A lone lysine sits among the threonines and hydrophobic residues of the first β-strand of the target, an HMA domain-containing protein from Moraxella. The binder is a nanobody (VHH), and both chains are numbered sequentially, without an antibody scheme.

Target sequence: MSVKTLVFGIDGMTCNACVNGVTKAIMAVDGVVSCEVSLDDALATVGFDDELTNELALKQAVADAGYEVD

Starting nanobody: QVQLQESGGGLVMTGGSLRLSCAVSGRASTVAVVAWFRQAPGKEREFVSGMNFLNGRTYSADSVKDRFTISRDKTKNTVYLQMNSLKPEDTAVYYCAADSWVSEDEIDRPEDYNYWGQGTQVTVSS

Folding the sequences together gives this model.
């Protein structure tokens, strides 16, 4: 298992409920081992097993939840 | 979209010092790793030193680890390479590279980096 950590921006988070929604969407992806979402920085920091998922899948999960990925 | 610009290269005598700078602009807050690579004429690009921005750990190639130090000024979005005790074999074009993802122990592979600067020439004369 090789864990990689990805940082990407998220537009449209305005409250803690948005942060919780994004976090839930990311954590639901197979292979995610950690997720920190910062409202103040508008960033997600995601640890994942690159044998199970990838950058595109993680960003798509956020987009499918209704948030714009930078 | 991350942009990188190196500076600080030049001509220096054996035993001298230089400090290279890599200014990071654009979406700098999404950068997870910055590394320096160098390429001498007729050789492949090789890892020099790098920093994992998420945990602060630094890494250096064995050939430079006692002479070169990587550091960061977060307020200026700038990464530095302090090069001391320079040798003629350090002569190369030095590149900074960055990416938004990092593997903790695998920061020395140039193919893992999507953003590159234009390079700055370092020439160490006898």
């Amino acid at each position: 298992m090789s864990v990689k950590t990805l940082v990407f921006g998220i537009d449209g988070m305005t409250c803690n409920a948005c942060v919780n929604g994004v976090t839930k969407a990311i954590m639901a992806v197979d292979g995610v081992v950690s997720c920190e979402v910062s409202l103040d920085d508008a960033l997600a920091t995601v640890g994942f097993d690159d044998e199970l998922t990838n950058e595109l899948a993680l960003k798509q999960a956020v987009a499918d939840a209704g948030y714009e990925v930078d | 979209q991350v942009q990188l610009q190196e500076s600080g290269g030049g001509l220096v005598m054996t035993g001298g010092s230089l400090r290279l700078s890599c200014a990071v602009s654009g979406r700098a807050s999404t950068v997870a790793v910055v590394a320096w690579f160098r390429q001498a004429p007729g050789k492949e690009r090789e890892f020099v030193s790098g920093m994992n921005f998420l945990n602060g750990r630094t890494y250096s190639a064995d050939s430079v680890k006692d002479r070169f130090t990587i550091s960061r000024d977060k307020t200026k979005n700038t990464v530095y390479l302090q090069m001391n005790s320079l040798k003629p074999e350090d002569t190369a074009v030095y590149y900074c590279a960055a990416d938004s993802w990092v593997s903790e122990d695998e920061i020395d592979r140039p193919e893992d980096y999507n953003y590159w600067g234009q390079g700055t020439q370092v020439t160490v004369s006898s």

All structures and outcomes here are computed predictions, and none has been tested experimentally. Each variant is made from the best design so far, called the parent, and compared with it.

The first variant combines S29L in CDR1 with S100F in CDR3. The starting nanobody has no reliable placement on the target, so neither serine has contacts to describe. The binder bearing these mutations is predicted to underperform the parent. Its placement is also uncertain, leaving no contacts to explain the result, and both mutations are dropped.

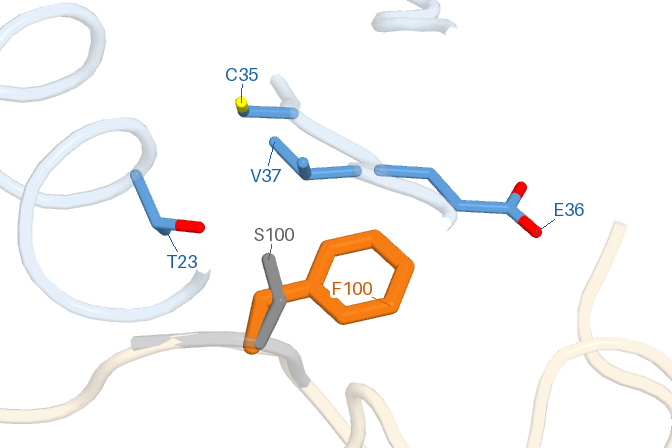
S100F near target Thr23, Cys35, Glu36 and Val37, with the old binder laid onto the new pose, the old side chain gray, the new one orange and target residues blue. Each close-up shows one of several predicted models, with close polar atoms joined by dashes; the text counts only contacts that most of the models share.

S100N and D105T change two CDR3 residues of the same unplaced parent. In this variant, the modelled bond with the target is stronger. Binder Asn100 makes a backbone-to-backbone hydrogen bond with target Val7, suggesting that CDR3 pairs with the target strand, while binder Thr105 has no lasting contact. Either mutation might help the loop take that shape, and both pass into the new parent.

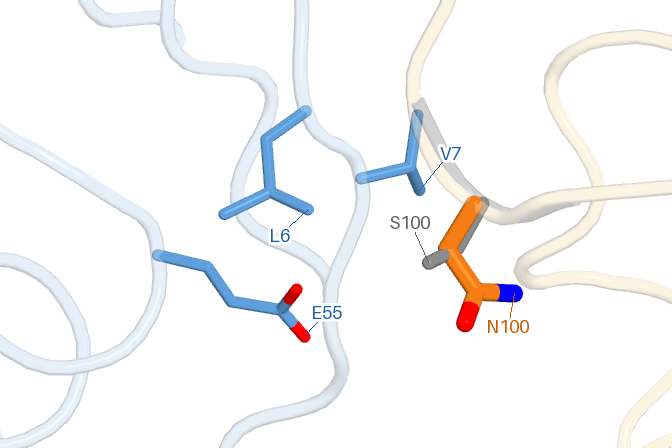
S100N beside target Leu6, Val7 and Glu55.

L54A shortens a CDR2 leucine that rests on target Thr5 and Val7, and S103N enlarges a CDR3 serine lying against target Lys4. In this binder, the pair sharply reduces predicted binding. No dependable pose remains. Lost hydrophobic contact at position 54 is a plausible cause, though S103N may contribute, and the parent stays.

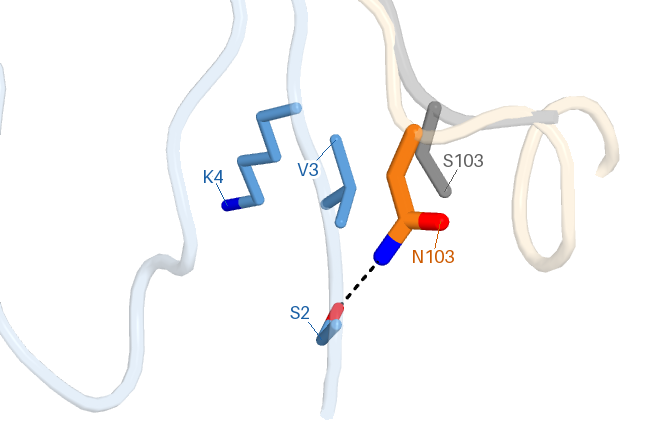
S103N with target Ser2, Val3 and Lys4.

S29Y replaces a CDR1 serine that grazes target Val7 and Leu43, while V102W replaces a CDR3 valine whose backbone hydrogen-bonds to that of target Thr5. For these mutations, the model expects binding to fall steeply. It cannot place the variant reliably, perhaps because one or both aromatic rings crowd the approach to the strand. Neither is kept.

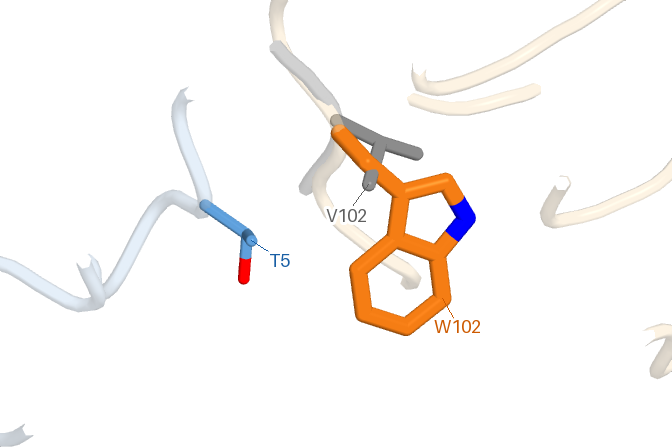
V102W next to target Thr5.

T30Q alters the CDR1 threonine that leans on target Phe8, and V102R alters the valine paired with target Thr5. The binder bearing both is predicted to engage the target far less tightly than the parent does. Its position becomes uncertain. Both mutations trade a short, β-branched side chain for a long, flexible one, which may loosen the loops.

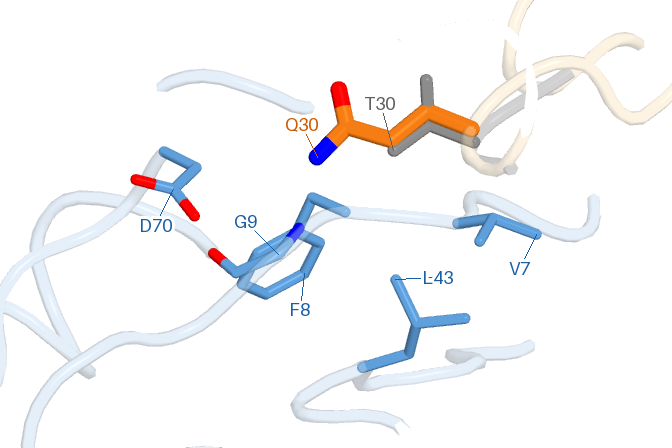
T30Q, with the variant laid onto the parent's pose, near target Val7, Phe8, Gly9, Leu43 and Asp70.

T30S removes a methyl group from the threonine on target Phe8, and L54I moves the branch point of the leucine on target Thr5 and Val7. After these mutations, the binder is predicted to bind more loosely. Binder Ser30 leaves target Phe8 and only brushes Val7 and Leu43, while binder Ile54 meets target Thr5 and Thr45, giving up Val7. Either shift could weaken the hydrophobic fit, and the parent is retained.

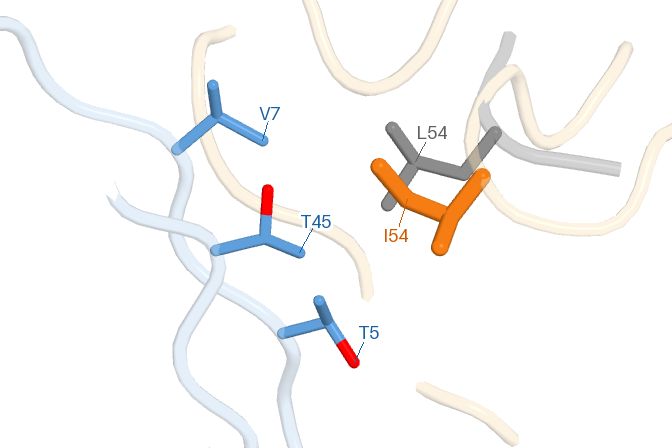
L54I among target Thr5, Val7 and Thr45.

N100D alone puts a negative charge on the CDR3 residue whose backbone pairs with target Val7. This binder underperforms the parent in the prediction. The backbone hydrogen bond survives, but the new carboxylate lies close to target Glu55. Since aspartate and asparagine are nearly the same size, repulsion is the likely reason, and the parent keeps Asn100.

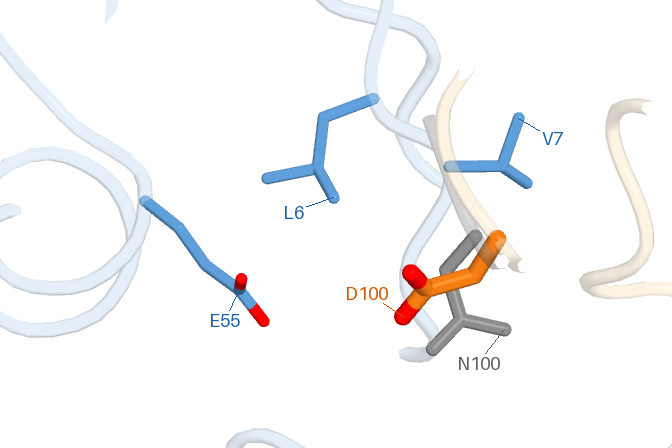
N100D with target Leu6, Val7 and Glu55.

W101S removes a CDR3 ring that lies against target Lys4 and Leu6, and V102N changes its neighbour, bonded to the backbone of target Thr5. In this variant, the computed bond with the target is far weaker than in the parent. No clear docking emerges. Two small polar residues may support an extended strand poorly, although their effects cannot be separated.

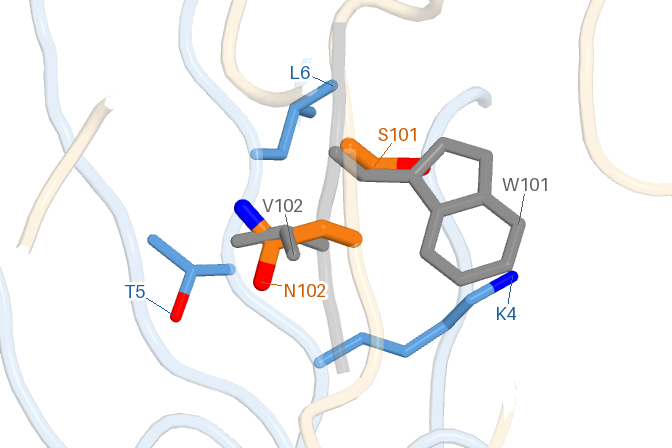
W101S and V102N along target Lys4, Thr5 and Leu6.

A28T changes a CDR1 alanine with no persistent target contact, and S103D changes the serine against target Lys4. Together they greatly reduce modelled binding. The nanobody has no settled position, so contacts cannot explain the loss. Placing an acid near a lysine evidently does not guarantee a gain, and both mutations are discarded.

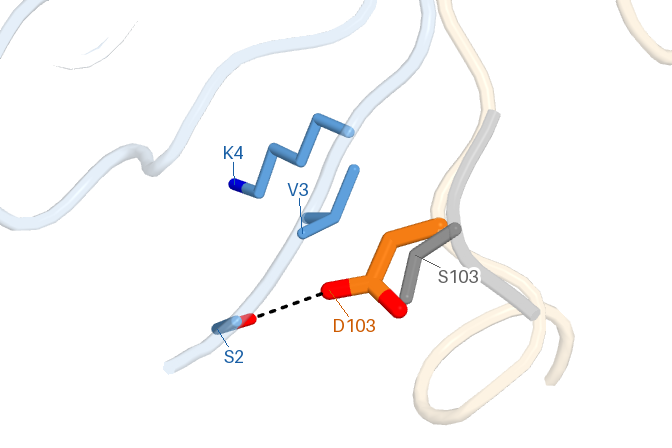
S103D beside target Ser2, Val3 and Lys4.

R27L and T30P both fall in CDR1, where binder Arg27 touches target Asp70 and hydrogen-bonds to its backbone, and binder Thr30 meets target Phe8. The model expects binding to drop a long way. It finds no trustworthy pose. A leucine side chain cannot donate the arginine's hydrogen bond, and proline restricts the backbone, so either could unseat the loop.

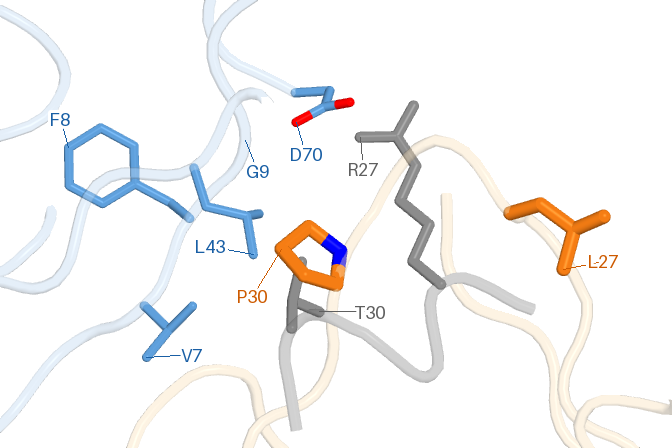
T30P and R27L with target Val7, Phe8, Gly9, Leu43 and Asp70.

S29T and A32L enlarge two CDR1 residues in light contact with the target, the serine at target Val7 and Leu43 and the alanine at target Thr5 and Val7. This binder is expected to engage the target much less tightly than the parent does. It loses its defined placement, possibly because those light contacts leave little spare room.

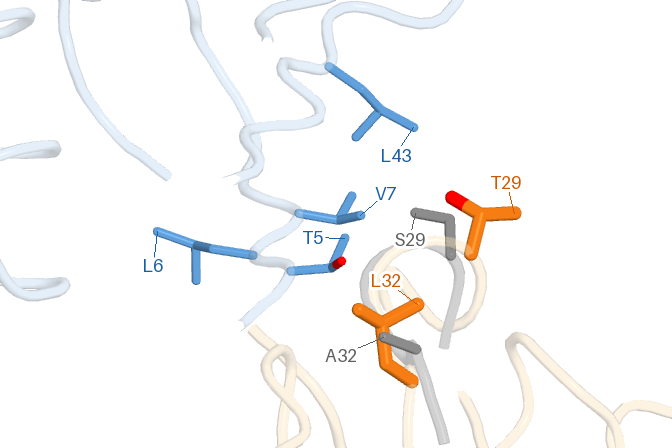
A32L and S29T near target Thr5, Leu6, Val7 and Leu43.

R27M replaces the arginine that reaches target Asp70, and V102H replaces the valine paired with target Thr5. After these mutations, the binder is expected to bind far more loosely. The complex is poorly defined. Methionine lacks the arginine's charge and hydrogen-bond donors, and histidine may suit the strand less well than valine, so either could be responsible.

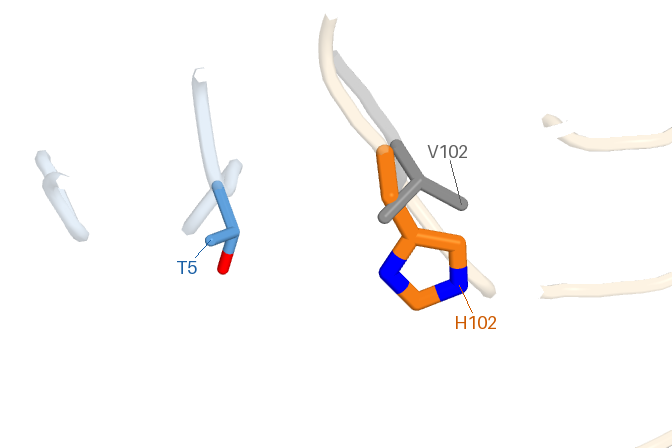
V102H by target Thr5, with the variant laid onto the parent's pose.

R27Y and V102W put aromatic rings at the same two positions, which contact target Asp70 and Thr5 respectively. The binder bearing them is predicted to fall far short of the parent, and it has no reliable pose. V102W has now fared poorly with two different partners, which casts suspicion on it without isolating its effect.

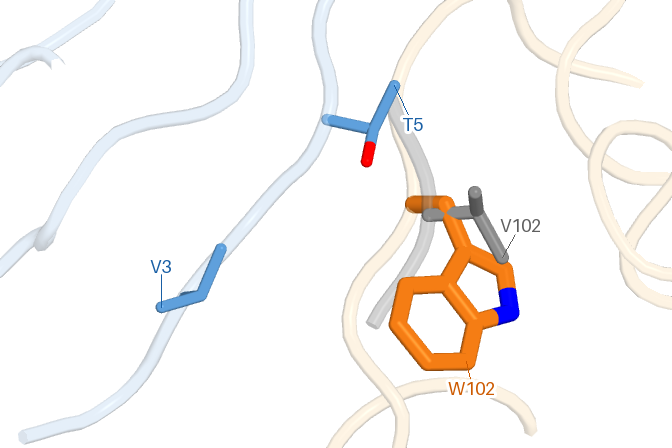
V102W with target Val3 and Thr5.

L54Q alone gives a polar amide to the CDR2 position that covers target Thr5 and Val7. In this variant, the predicted bond with the target is much weaker, and the model no longer settles on an arrangement. Glutamine is close to leucine in size, so the likely loss is nonpolar surface against the target valine. That reading also fits the alanine and isoleucine variants, and binder Leu54 stays.

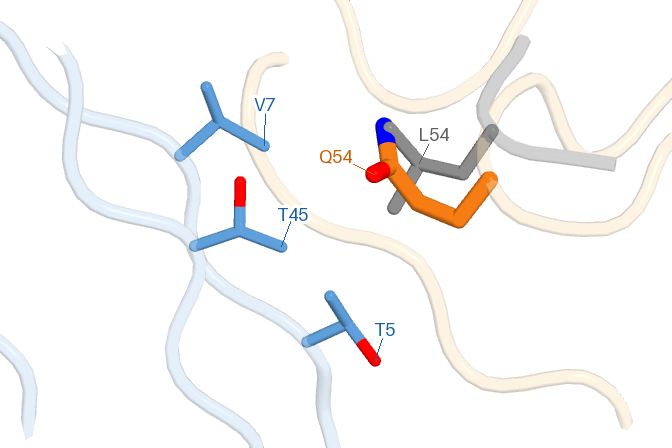
L54Q beside target Thr5, Val7 and Thr45.

The parent still carries only S100N and D105T when W101E replaces the tryptophan lying on target Lys4 and Leu6. In this binder, the mutation greatly boosts predicted binding. Binder Glu101 lies along target Lys4 and forms a salt bridge with it, despite the like charge of nearby target Glu55. Elsewhere, binder Arg27 loses its hydrogen bond to the backbone of target Asp70. The gain may come from shedding a bulky ring, from the charge pair, or from both. This variant becomes the parent.

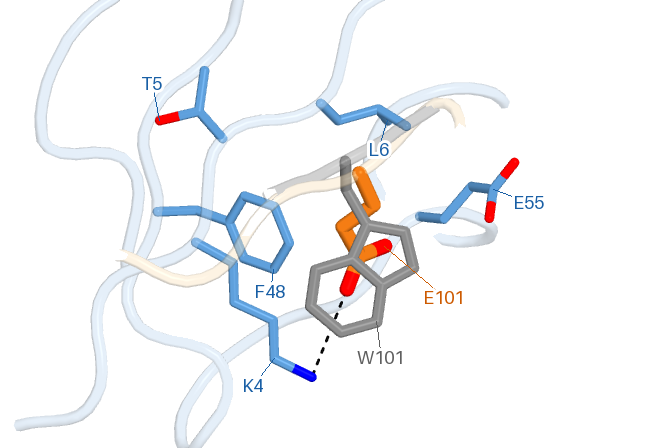
W101E among target Lys4, Thr5, Leu6, Phe48 and Glu55.

S29D changes the serine that skims target Val7 and Leu43, while E101I replaces the glutamate bridged to target Lys4 and close to Glu55. For this pair, the model expects binding to rise. Binder Asp29 settles against target Leu43, and binder Ile101 contacts target Lys4, Leu6 and Glu55, although binder Arg27 loses its close packing against target Asp70. The salt bridge at position 101 is therefore dispensable. Isoleucine favors strands and removes a repulsion, which may help, but the credit cannot be divided between the mutations. Both are carried forward.

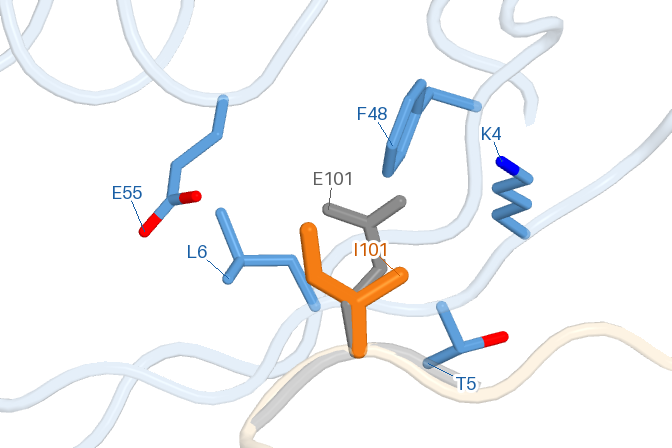
E101I among target Lys4, Thr5, Leu6, Phe48 and Glu55.

S103E lengthens the serine against target Lys4, and T105A trims a threonine with no stable target contact. The binder bearing them is predicted to hold the target less tightly than the parent does. Binder Glu103 still touches target Lys4 and gains a hydrogen bond to target Ser2, but it also approaches target Asp50, whose repulsion may outweigh that bond. Binder Ala105 makes no regular contact, though it could affect the loop indirectly. Neither mutation is kept.

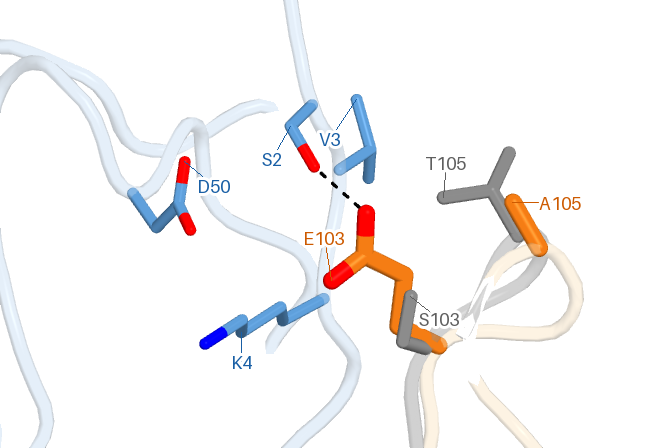
S103E and T105A with target Ser2, Val3, Lys4 and Asp50.

I101L and V102L replace the isoleucine on target Lys4, Leu6 and Glu55 and the valine paired with target Thr5. After these mutations, the binder is predicted to bind much more loosely. Binder Leu101 touches target Lys4, Leu6 and Phe48, binder Leu102 keeps the backbone bond, and binder Glu106 gains a salt bridge with target Lys4. These contacts do not explain so large a loss. One possibility is that losing two β-branched residues makes the strand conformation less favorable.

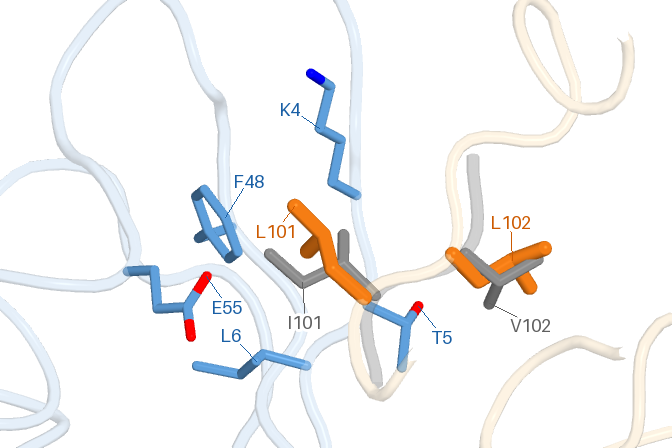
I101L and V102L beside target Lys4, Thr5, Leu6, Phe48 and Glu55.

The best design overall is the variant made with S29D and E101I, which differs from the start by S29D, S100N, W101I and D105T. It is predicted to bind far better than the starting nanobody, with a well-defined interface.

Final sequence: QVQLQESGGGLVMTGGSLRLSCAVSGRADTVAVVAWFRQAPGKEREFVSGMNFLNGRTYSADSVKDRFTISRDKTKNTVYLQMNSLKPEDTAVYYCAADNIVSETEIDRPEDYNYWGQGTQVTVSS

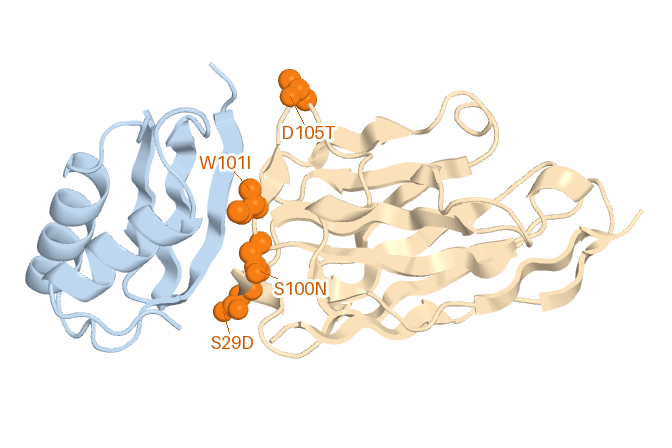
The whole final complex, with the target pale blue, the binder pale orange and the side chains that differ from the start as orange spheres.

For this target, the predictions favor a CDR3 that runs along the first β-strand, with binder Asn100 and Val102 bonding backbone to backbone with target Val7 and Thr5. Position 100 does better with a neutral amide than with an acid, probably because target Glu55 is close. Position 101 prefers glutamate to tryptophan, and the best design has isoleucine there, against target Lys4, Leu6 and Glu55. Valine at 102 and a small serine at 103, beside target Lys4, are the safest choices: every variant replacing either does worse, although each also carries a second mutation.

Around that strand, the predictions favor hydrophobic Leu54 of the binder on target Thr5 and Val7. In CDR1, the best design sets Thr30 on target Phe8 and Asp29 on target Leu43, while Arg27 forms a salt bridge with target Asp70. The clearest things to avoid are a polar amide at 54 and an acid at 100. The paired mutations also argue, less directly, against acids at 103, extra hydrophobic bulk in CDR1, removing Arg27, and giving up β-branching at 30 and 102.